# Mutating an antibody Fv against a *Thermosphaera aggregans* response regulator receiver protein

The target is a response regulator receiver protein from *Thermosphaera aggregans*.

Target sequence: MVGNNIIVVTVGKGWVSSLASSEKLLVYDMDSRKILAEIPSPGINIDVLEDLLDEYDASILVSTSIPEESILAIEEGGVKIHIVKPVKLEEFLENL

Starting Fv, numbered sequentially along each chain: VH: QVQLVQSGAEVKKPGSSVKVSCKASGGSISDLALGWVRQAPGQGLEWVGSVIPLQGLKNYARKFQGRVTITADKSSNIAYMELTSLRFEDTAVYYCARAEGYYDESFGSYVLTGMDVWGQGTTVTVSS VL: QSALTQPPSASGSPGQSVTISCTGTYNRPGLKNYFSWYQQHAGKVPKLMIFEDSKRPSGVPDRFSGSKSGNTASLTVSGLQAEDEADYYCSSHQFPLLASVFGGGTKLTVL

Computed backbone of the complex, before any changes:
Amino acid sequence: MVGNNIIVVTVGKGWVSSLASSEKLLVYDMDSRKILAEIPSPGINIDVLEDLLDEYDASILVSTSIPEESILAIEEGGVKIHIVKPVKLEEFLENL
Amino acid sequence: QVQLVQSGAEVKKPGSSVKVSCKASGGSISDLALGWVRQAPGQGLEWVGSVIPLQGLKNYARKFQGRVTITADKSSNIAYMELTSLRFEDTAVYYCARAEGYYDESFGSYVLTGMDVWGQGTTVTVSS
Amino acid sequence: QSALTQPPSASGSPGQSVTISCTGTYNRPGLKNYFSWYQQHAGKVPKLMIFEDSKRPSGVPDRFSGSKSGNTASLTVSGLQAEDEADYYCSSHQFPLLASVFGGGTKLTVL
């Protein structure tokens, strides 16, 4: 299965954040290196999160932490979870 | 009370870019939720993208992804829509509009409800 | 990737009621939406007639009413008048996507 190269990043105050404390989701196309959207984060509302990930055919969810009870649902949707240390969003995107 | 006044008509060649402006009066552009909507001759309304500058939020219609950028400049009170790599099919009237919205505590998100104030439109013609 | 389907035309005689439908094909249960409706006379800018599915802005006559059932929104124009002849567009505002998808429009003719 070849997936899209779309990542979704949980963001708060201009930093990559935890899912629970995120203010927005950044939708980023790694092939074109373009931001596709910056939309309100659903936080830990996993049903909304799953539908947003499906809307963009996201392959990776980037966050500083994901609640353990949410991990299975996200991965069953075919989305890989990538945990990173807190970092400024601009810096994270430059190092992709 | 809020009014939106757009820049004048433009004639552009295929492959070029256009930047349409939308100046707000009666309110600050950064306090608004703005939508951009276009209408090709004899055709219907088509959403291009939306921005909520104060919240740092934006989204674009899939067909315009990669070619459109919507920005707002607080100091001039002007929003912009830039469309690149113009095609003949991009010939349309481009509208800016204020979208009404609020933060819905029960849904946990900012929601948009309708576009209640419209600019007069900017005709963009793509011609060789 | 939402699509909204409206009938391309509708008609009625003065004094009658006409209902225009707007049906979405997008079904994501975690996402929600509000419908809005716009009237556009030839050569004019669109005018908001209904927002939040069924609310009227100030200045819009109460003979314009909106409703929603499932993925279908309806605009009803009662007491039809000649000035109601225009194009009518529905829009679905999907959140948290900040997307505002339009239907193809309905040309309303007053016979």
């Amino acid at each position: 299965m070849v997936g899209n190269n779309i990542i979704v990043v949980t963001v708060g105050k201009g930093w990559v954040s935890s899912l629970a404390s995120s203010e927005k989701l950044l939708v980023y196309d790694m092939d074109s290196r373009k931001i596709l959207a910056e939309i309100p984060s659903p936080g830990i509302n996993i049903d909304v999160l799953e539908d947003l990930l499906d809307e963009y055919d996201a392959s990776i969810l980037v966050s500083t932490s994901i609640p353990e009870e949410s991990i299975l649902a996200i991965e069953e949707g075919g989305v890989k979870i990538h945990i990173v240390k807190p970092v400024k969003l601009e810096e994270f995107l430059e190092n992709l | 009370q809020v009014q939106l006044v757009q820049s004048g008509a433009e004639v552009k060649k295929p492959g070029s870019s256009v930047k349409v402006s939308c100046k707000a009066s009666g309110g600050s552009i950064s306090d608004l939720a703005l939508g951009w909507v276009r209408q090709a001759p004899g055709q219907g309304l088509e959403w291009v993208g939306s921005v909520i500058p104060l919240q740092g939020l934006k989204n674009y219609a899939r067909k315009f992804q990669g070619r459109v950028t919507i920005t707002a400049d607080k100091s001039s009170n002007i929003a912009y829509m830039e469309l690149t790599s113009l095609r003949f099919e991009d010939t349309a009237v481009y509208y800016c509009a204020r979208a009404e919205g609020y933060y819905d505590e029960s849904f946990g998100s900012y929601v948009l409800t309708g576009m209640d104030v419209w600019g007069q439109g900017t005709t963009v013609t793509v011609s060789s | 990737q939402s699509a909204l389907t409206q009938p391309p035309s509708a008609s009625g005689s003065p004094g009658q009621s006409v209902t225009i439908s707007c049906t979405g094909t997008y079904n994501r249960p975690g996402l929600k939406n509000y419908f809005s409706w716009y009237q556009q006379h030839a050569g004019k800018v669109p005018k908001l007639m209904i927002f939040e599915d069924s609310k009227r802005p100030s200045g819009v006559p109460d003979r314009f009413s909106g409703s929603k059932s499932g993925n279908t929104a309806s605009l009803t124009v009662s007491g039809l008048q000649a000035e109601d002849e225009a194009d009518y567009y529905c829009s679905s505002h999907q959140f948290p996507l900040l997307a505002s998808v339009f239907g193809g429009g309905t040309k309303l003719t007053v016979l």

All structures and binding effects described here come from computation, and none has been measured.

## Trial 1

If the binder undergoes heavy G56T/N59R and light Y26F, its complex with the target is predicted to form far less readily. Beforehand, the heavy G56 backbone hydrogen-bonds to target K24, heavy N59 to target Y56, and light Y26 has no lasting contact. The variant cannot be placed reliably, so the responsible mutation is unknown. The starting design remains the template, the best design so far.

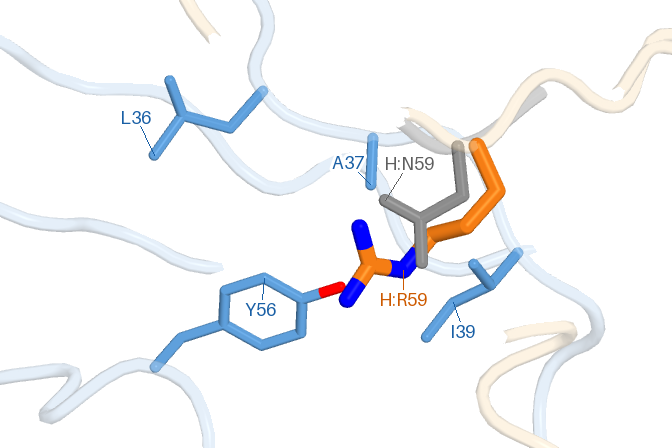
Heavy N59R laid onto the earlier pose near target A37, I39 and Y56, with the old side chain gray, the new one orange and target residues blue. Throughout, dashed lines are the polar contacts of just the one model drawn; the text follows the consensus of the predictions, so the two can differ.

## Trial 2

Judged against the template, the variant with heavy L57N/K58I and light P96S has a far looser predicted hold. Heavy L57 and light P96 normally both rest against target P40, while heavy K58 forms a salt bridge with target E38. No dependable binding mode emerges. Making hydrophobic contacts polar and removing a charge pair could each contribute.

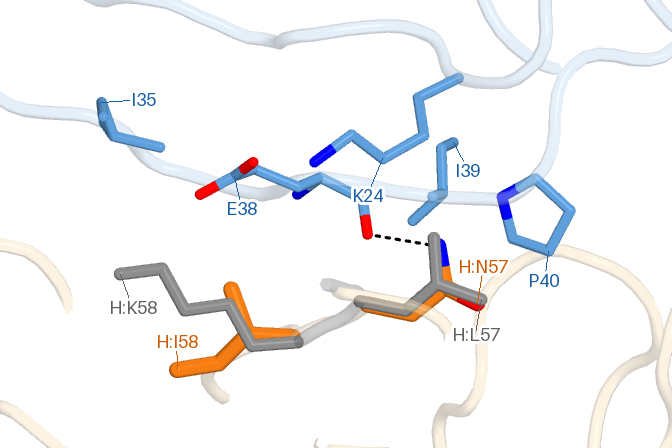
Heavy L57N/K58I beside target K24, E38, I39 and P40.

## Trial 3

As a result of light R28T, much predicted affinity is lost. The arginine lies along target D51, D54 and E55, an acidic helical stretch, and pairs with the E55 carboxylate. With threonine, the binder's position becomes uncertain. This lone mutation suggests that the site needs arginine's reach, its positive charge or both.

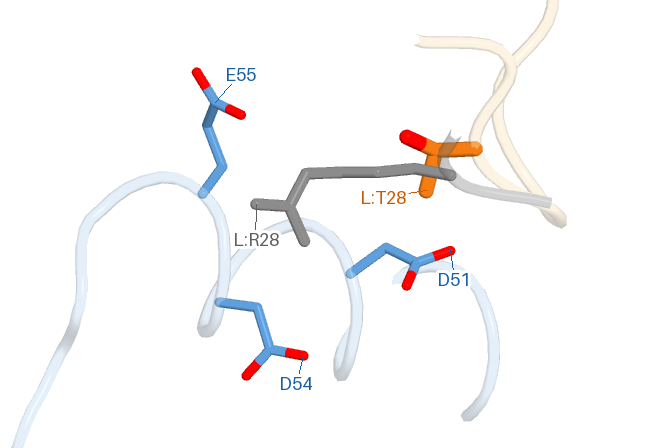
Light R28T overlaid on the earlier pose, with target D51, D54 and E55.

## Trial 4

With heavy N59W, the complex is expected to form less readily. Asparagine fits against target A37 and I39 and hydrogen-bonds to target Y56, whereas tryptophan only grazes them. Heavy R62 gains a salt bridge to target D57, but light G30 and L31 lose their contacts with the target helix. The bulky ring may be shifting the whole Fv.

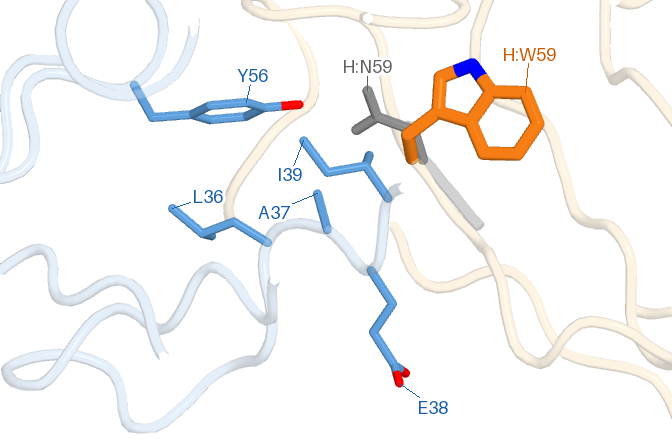
Heavy N59W near target A37, E38, I39 and Y56.

## Trial 5

Compared with the template, the light P96G/L98A variant's modelled hold is much looser. Both original residues touch target P40, and light P96 also meets target V48 and L52. The variant has no trustworthy placement. Trimming both side chains probably uncovers this hydrophobic patch, and glycine may also slacken the loop.

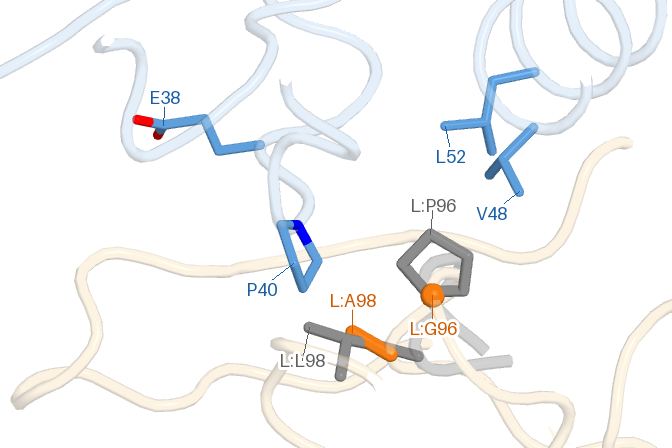
Light P96G/L98A with target P40, V48 and L52.

## Trial 6

Heavy Y110L with light R28Y causes a large loss of predicted affinity. In the template, heavy Y110 only brushes target P40, while light R28 pairs with target E55. The new contacts cannot be read with confidence. Losing the arginine could suffice, as in trial 3, so this says little about the leucine.

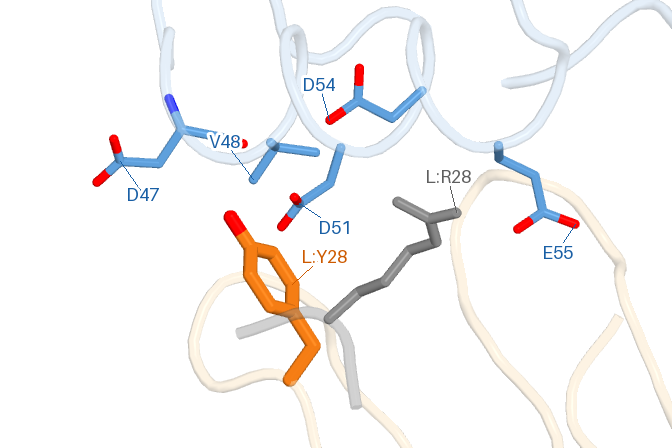
Light R28Y superimposed on the earlier pose near target D51, D54 and E55.

## Trial 7

If the binder takes heavy N59W and light R28N, the complex is predicted to form much less readily. The side chains that bond to target Y56 and E55 are both replaced, and the orientation is left unresolved. This agrees with trials 3 and 4: asparagine, like threonine, is polar but lacks arginine's length and charge.

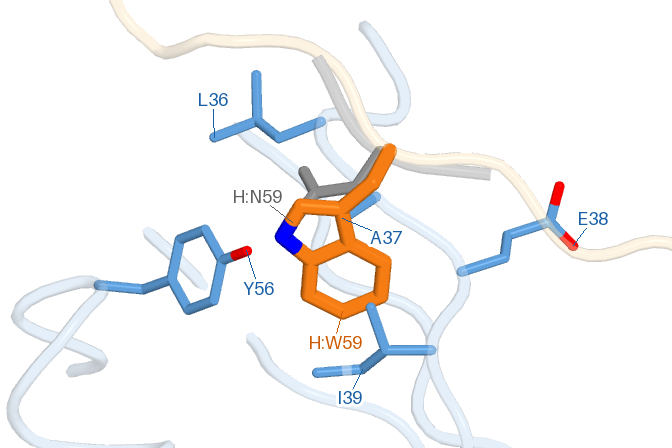
Heavy N59W laid onto the earlier pose beside target A37, I39 and Y56.

## Trial 8

Against the template, the heavy L57I variant's computed hold is far looser. Isoleucine keeps leucine's contacts with target K24, I39 and P40 and adds target E38, so the contacts do not explain the drop. Branching closer to the backbone may suit this stretch of CDR-H2 poorly.

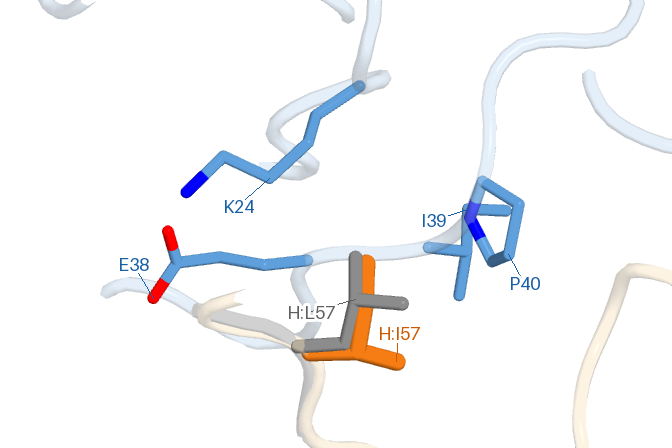
Heavy L57I among target K24, E38, I39 and P40.

## Trial 9

As a result of heavy F107Y, predicted affinity is gained. The phenylalanine in CDR-H3 has no persistent target contact, while tyrosine settles against target V48. No hydrogen bond to the target appears, so the hydroxyl may help by favoring a ring position that covers the valine. This variant becomes the template.

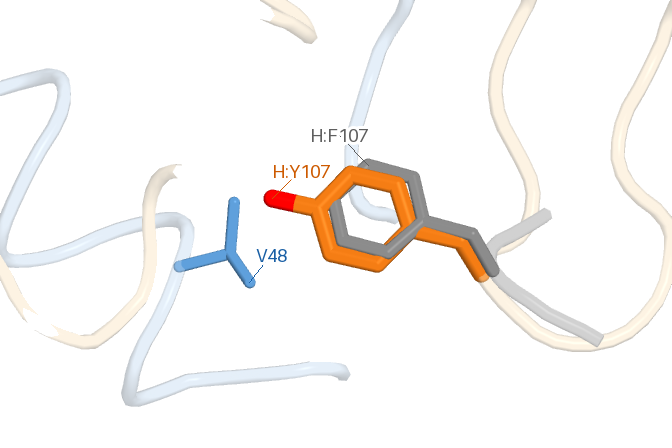
Heavy F107Y next to target V48.

## Trial 10

With heavy Y110L and light R28L/G30D, the complex is expected to form far less readily. The template's light R28 pairs with target E55, and its light G30 backbone bonds to target D51. No reliable complex is obtained. Removing a positive charge and adding a negative one beside the acidic helix plausibly causes repulsion, while the effect of heavy L110 near target P40 cannot be separated.

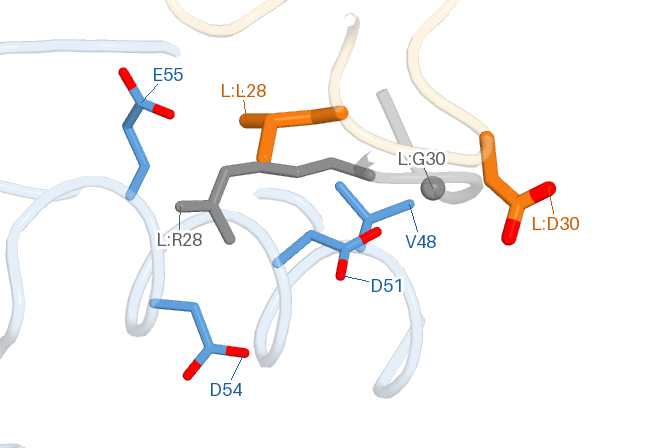
Light R28L/G30D overlaid on the earlier pose, with target V48, D51, D54 and E55.

## Trial 11

Judged against the template, the light N33S variant's predicted hold is much looser. Light N33 makes no sustained contact with the target, yet its replacement leaves the binding mode uncertain. Direct contacts offer no explanation. The asparagine may help shape CDR-L1, which presents light R28 and L31.

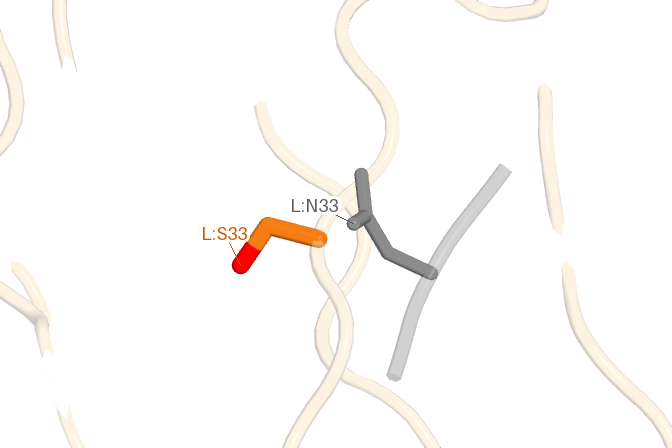
Light N33S, with no target residue close enough to be drawn.

## Trial 12

Following heavy N59F and light R28Y/P96I, computed affinity falls steeply. The mutations remove the hydrogen-bond partner of target Y56, a salt-bridge partner of target E55, and the proline against target P40, V48 and L52. The variant cannot be positioned with confidence. Added hydrophobic surface apparently fails to replace these specific interactions.

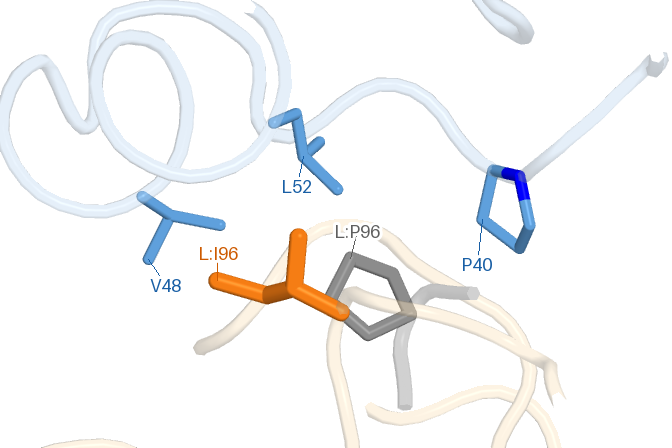
Light P96I superimposed on the earlier pose near target P40, V48 and L52.

## Trial 13

If the binder undergoes heavy K58Y/N59I and light P96Y, the complex is predicted to form far less readily. Heavy Y58 trades the salt bridge with target E38 for a hydrogen bond, and heavy I59 touches only target A37. Light Y96 extends to target S41 and P42.

Meanwhile, heavy R62 loses its salt bridge to target E55, light L31 leaves target D51, and light L97 leaves target Y56. The new aromatic contacts seem to come at the expense of the grip on the helix.

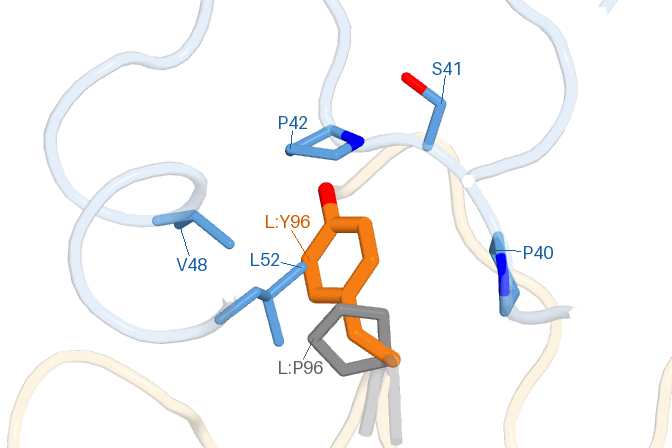
Light P96Y with target P40, S41, P42, V48 and L52.

## Trial 14

Relative to the template, the variant with heavy S109W and light G30Y has a looser modelled hold. Tryptophan covers target P40, P42 and V48, where serine only skims P40. Light Y30 keeps the backbone bond to target D51 and adds packing on target D47, V48 and D51. However, target E55 loses its salt bridge with heavy R62 and its hydrogen bond with light Q1, which may outweigh the added packing.

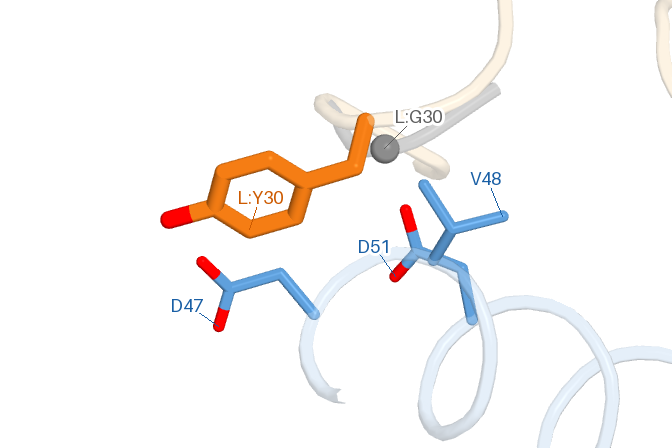
Light G30Y beside target D47, V48 and D51.

## Trial 15

As a result of heavy Y107L/S109G, predicted affinity is lost. Leucine does not maintain tyrosine's contact with target V48, and glycine gives up serine's faint contact with target P40. This fits the benefit of tyrosine in trial 9, although extra loop flexibility from glycine could also matter.

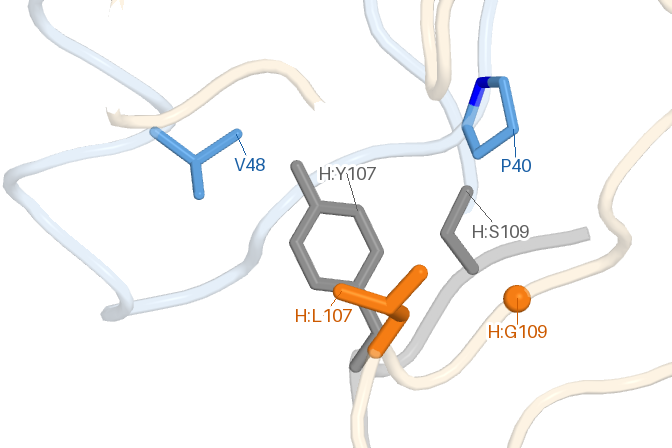
Heavy Y107L/S109G near target P40 and V48.

## Trial 16

With heavy S30N and light G30S/H93D, the complex is expected to form more readily. Light S30 retains the backbone bond to target D51, adds hydrogen bonds to D51 and the target D47 backbone, and rests against target D47 and V48. A small hydroxyl side chain seems well suited here, even though light Q1 loses its bond to target E55.

Neither other position contacts the target steadily, before or after. Light S30 is therefore the likeliest contributor, though it is not tested alone. All three mutations enter the template.

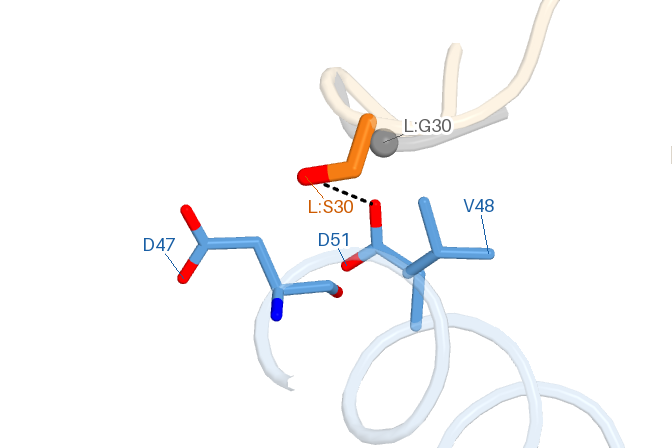
Light G30S with target D47, V48 and D51.

## Trial 17

Judged against the template, the light L97V variant's predicted hold is far looser. Leucine sits against target L52, E55 and Y56, whereas the shorter valine makes only glancing contact with target I39, L52 and Y56. Extra packing of light S30 on target D51 does not compensate. The site appears to need leucine's reach as well as its hydrophobicity.

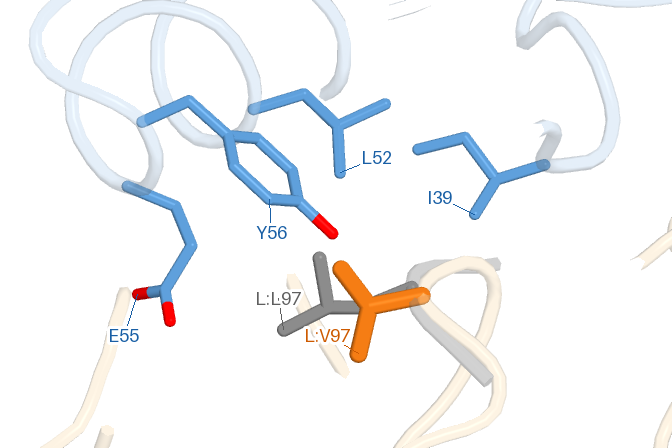
Light L97V among target I39, L52, E55 and Y56.

## Trial 18

Heavy K58H/Y110L brings a gain in predicted affinity. Histidine keeps the backbone-to-backbone bond with target E38, replaces the salt bridge with a hydrogen bond, and adds contact with target A37. Heavy L110 packs against target P40, which tyrosine only brushes.

Either mutation could drive the gain, and both are kept. The result also suggests that the losses in trials 6 and 10 stem from the light-chain mutations that accompany heavy Y110L there.

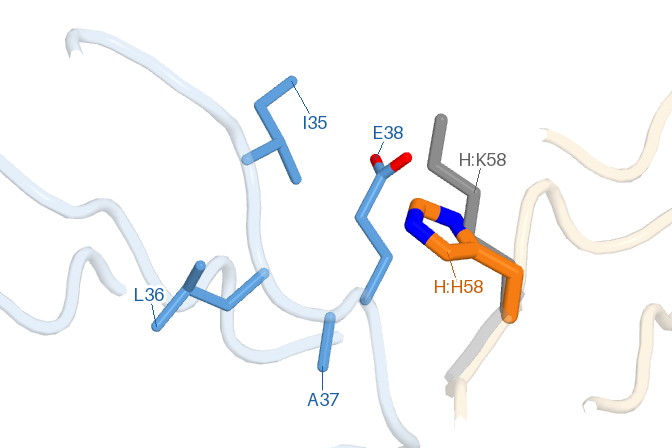
Heavy K58H beside target I35, L36, A37 and E38.

## The resulting design

The best design is the trial 18 variant, which carries heavy S30N/K58H/F107Y/Y110L and light G30S/H93D. It is predicted to bind far better than the starting Fv, and its interface is modelled with confidence.

Final sequence: VH: QVQLVQSGAEVKKPGSSVKVSCKASGGSINDLALGWVRQAPGQGLEWVGSVIPLQGLHNYARKFQGRVTITADKSSNIAYMELTSLRFEDTAVYYCARAEGYYDESYGSLVLTGMDVWGQGTTVTVSS VL: QSALTQPPSASGSPGQSVTISCTGTYNRPSLKNYFSWYQQHAGKVPKLMIFEDSKRPSGVPDRFSGSKSGNTASLTVSGLQAEDEADYYCSSDQFPLLASVFGGGTKLTVL

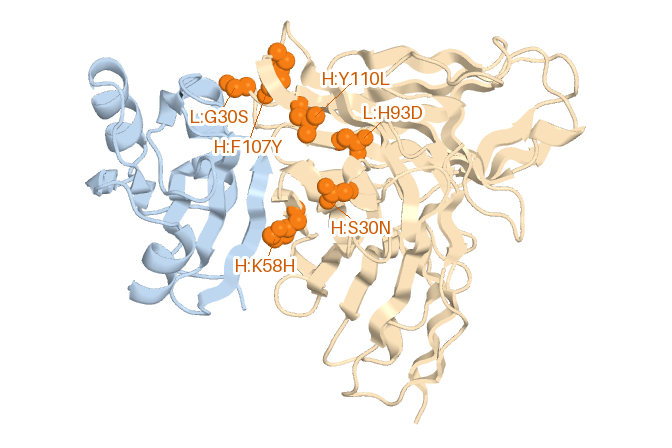
The whole final complex, with the target pale blue, the binder pale orange and side chains that differ from the start as orange spheres.

## What the predictions favor

Along the target's acidic helix, the predictions favor arginine at light 28, paired with target E55. Every variant that replaces it fares far worse. Heavy R62 also pairs with target E55, and that bridge is lost in two poorer variants. At light 30, serine supplies hydrogen bonds to target D47 and D51, while combinations containing aspartate or tyrosine there fare worse.

On the hydrophobic surface around target P40, V48, L52 and Y56, exact shape appears to matter. Leucine is favored at heavy 57 and light 97, where even isoleucine and valine, respectively, carry large predicted costs. Light P96 and L98 are best retained, though they are only changed in combinations. Tyrosine at heavy 107 extends the packing, and leucine at heavy 110 may help likewise.

Along the target strand, the favored design keeps the backbone pairing of heavy 58 with target E38, with histidine providing a side-chain hydrogen bond in place of a salt bridge. Heavy 59 favors a compact asparagine that bonds to target Y56.

The predictions argue against bulky residues at heavy 59, against new packing that costs existing helix contacts, and against assuming that a residue such as light N33 is free to change because it does not touch the target.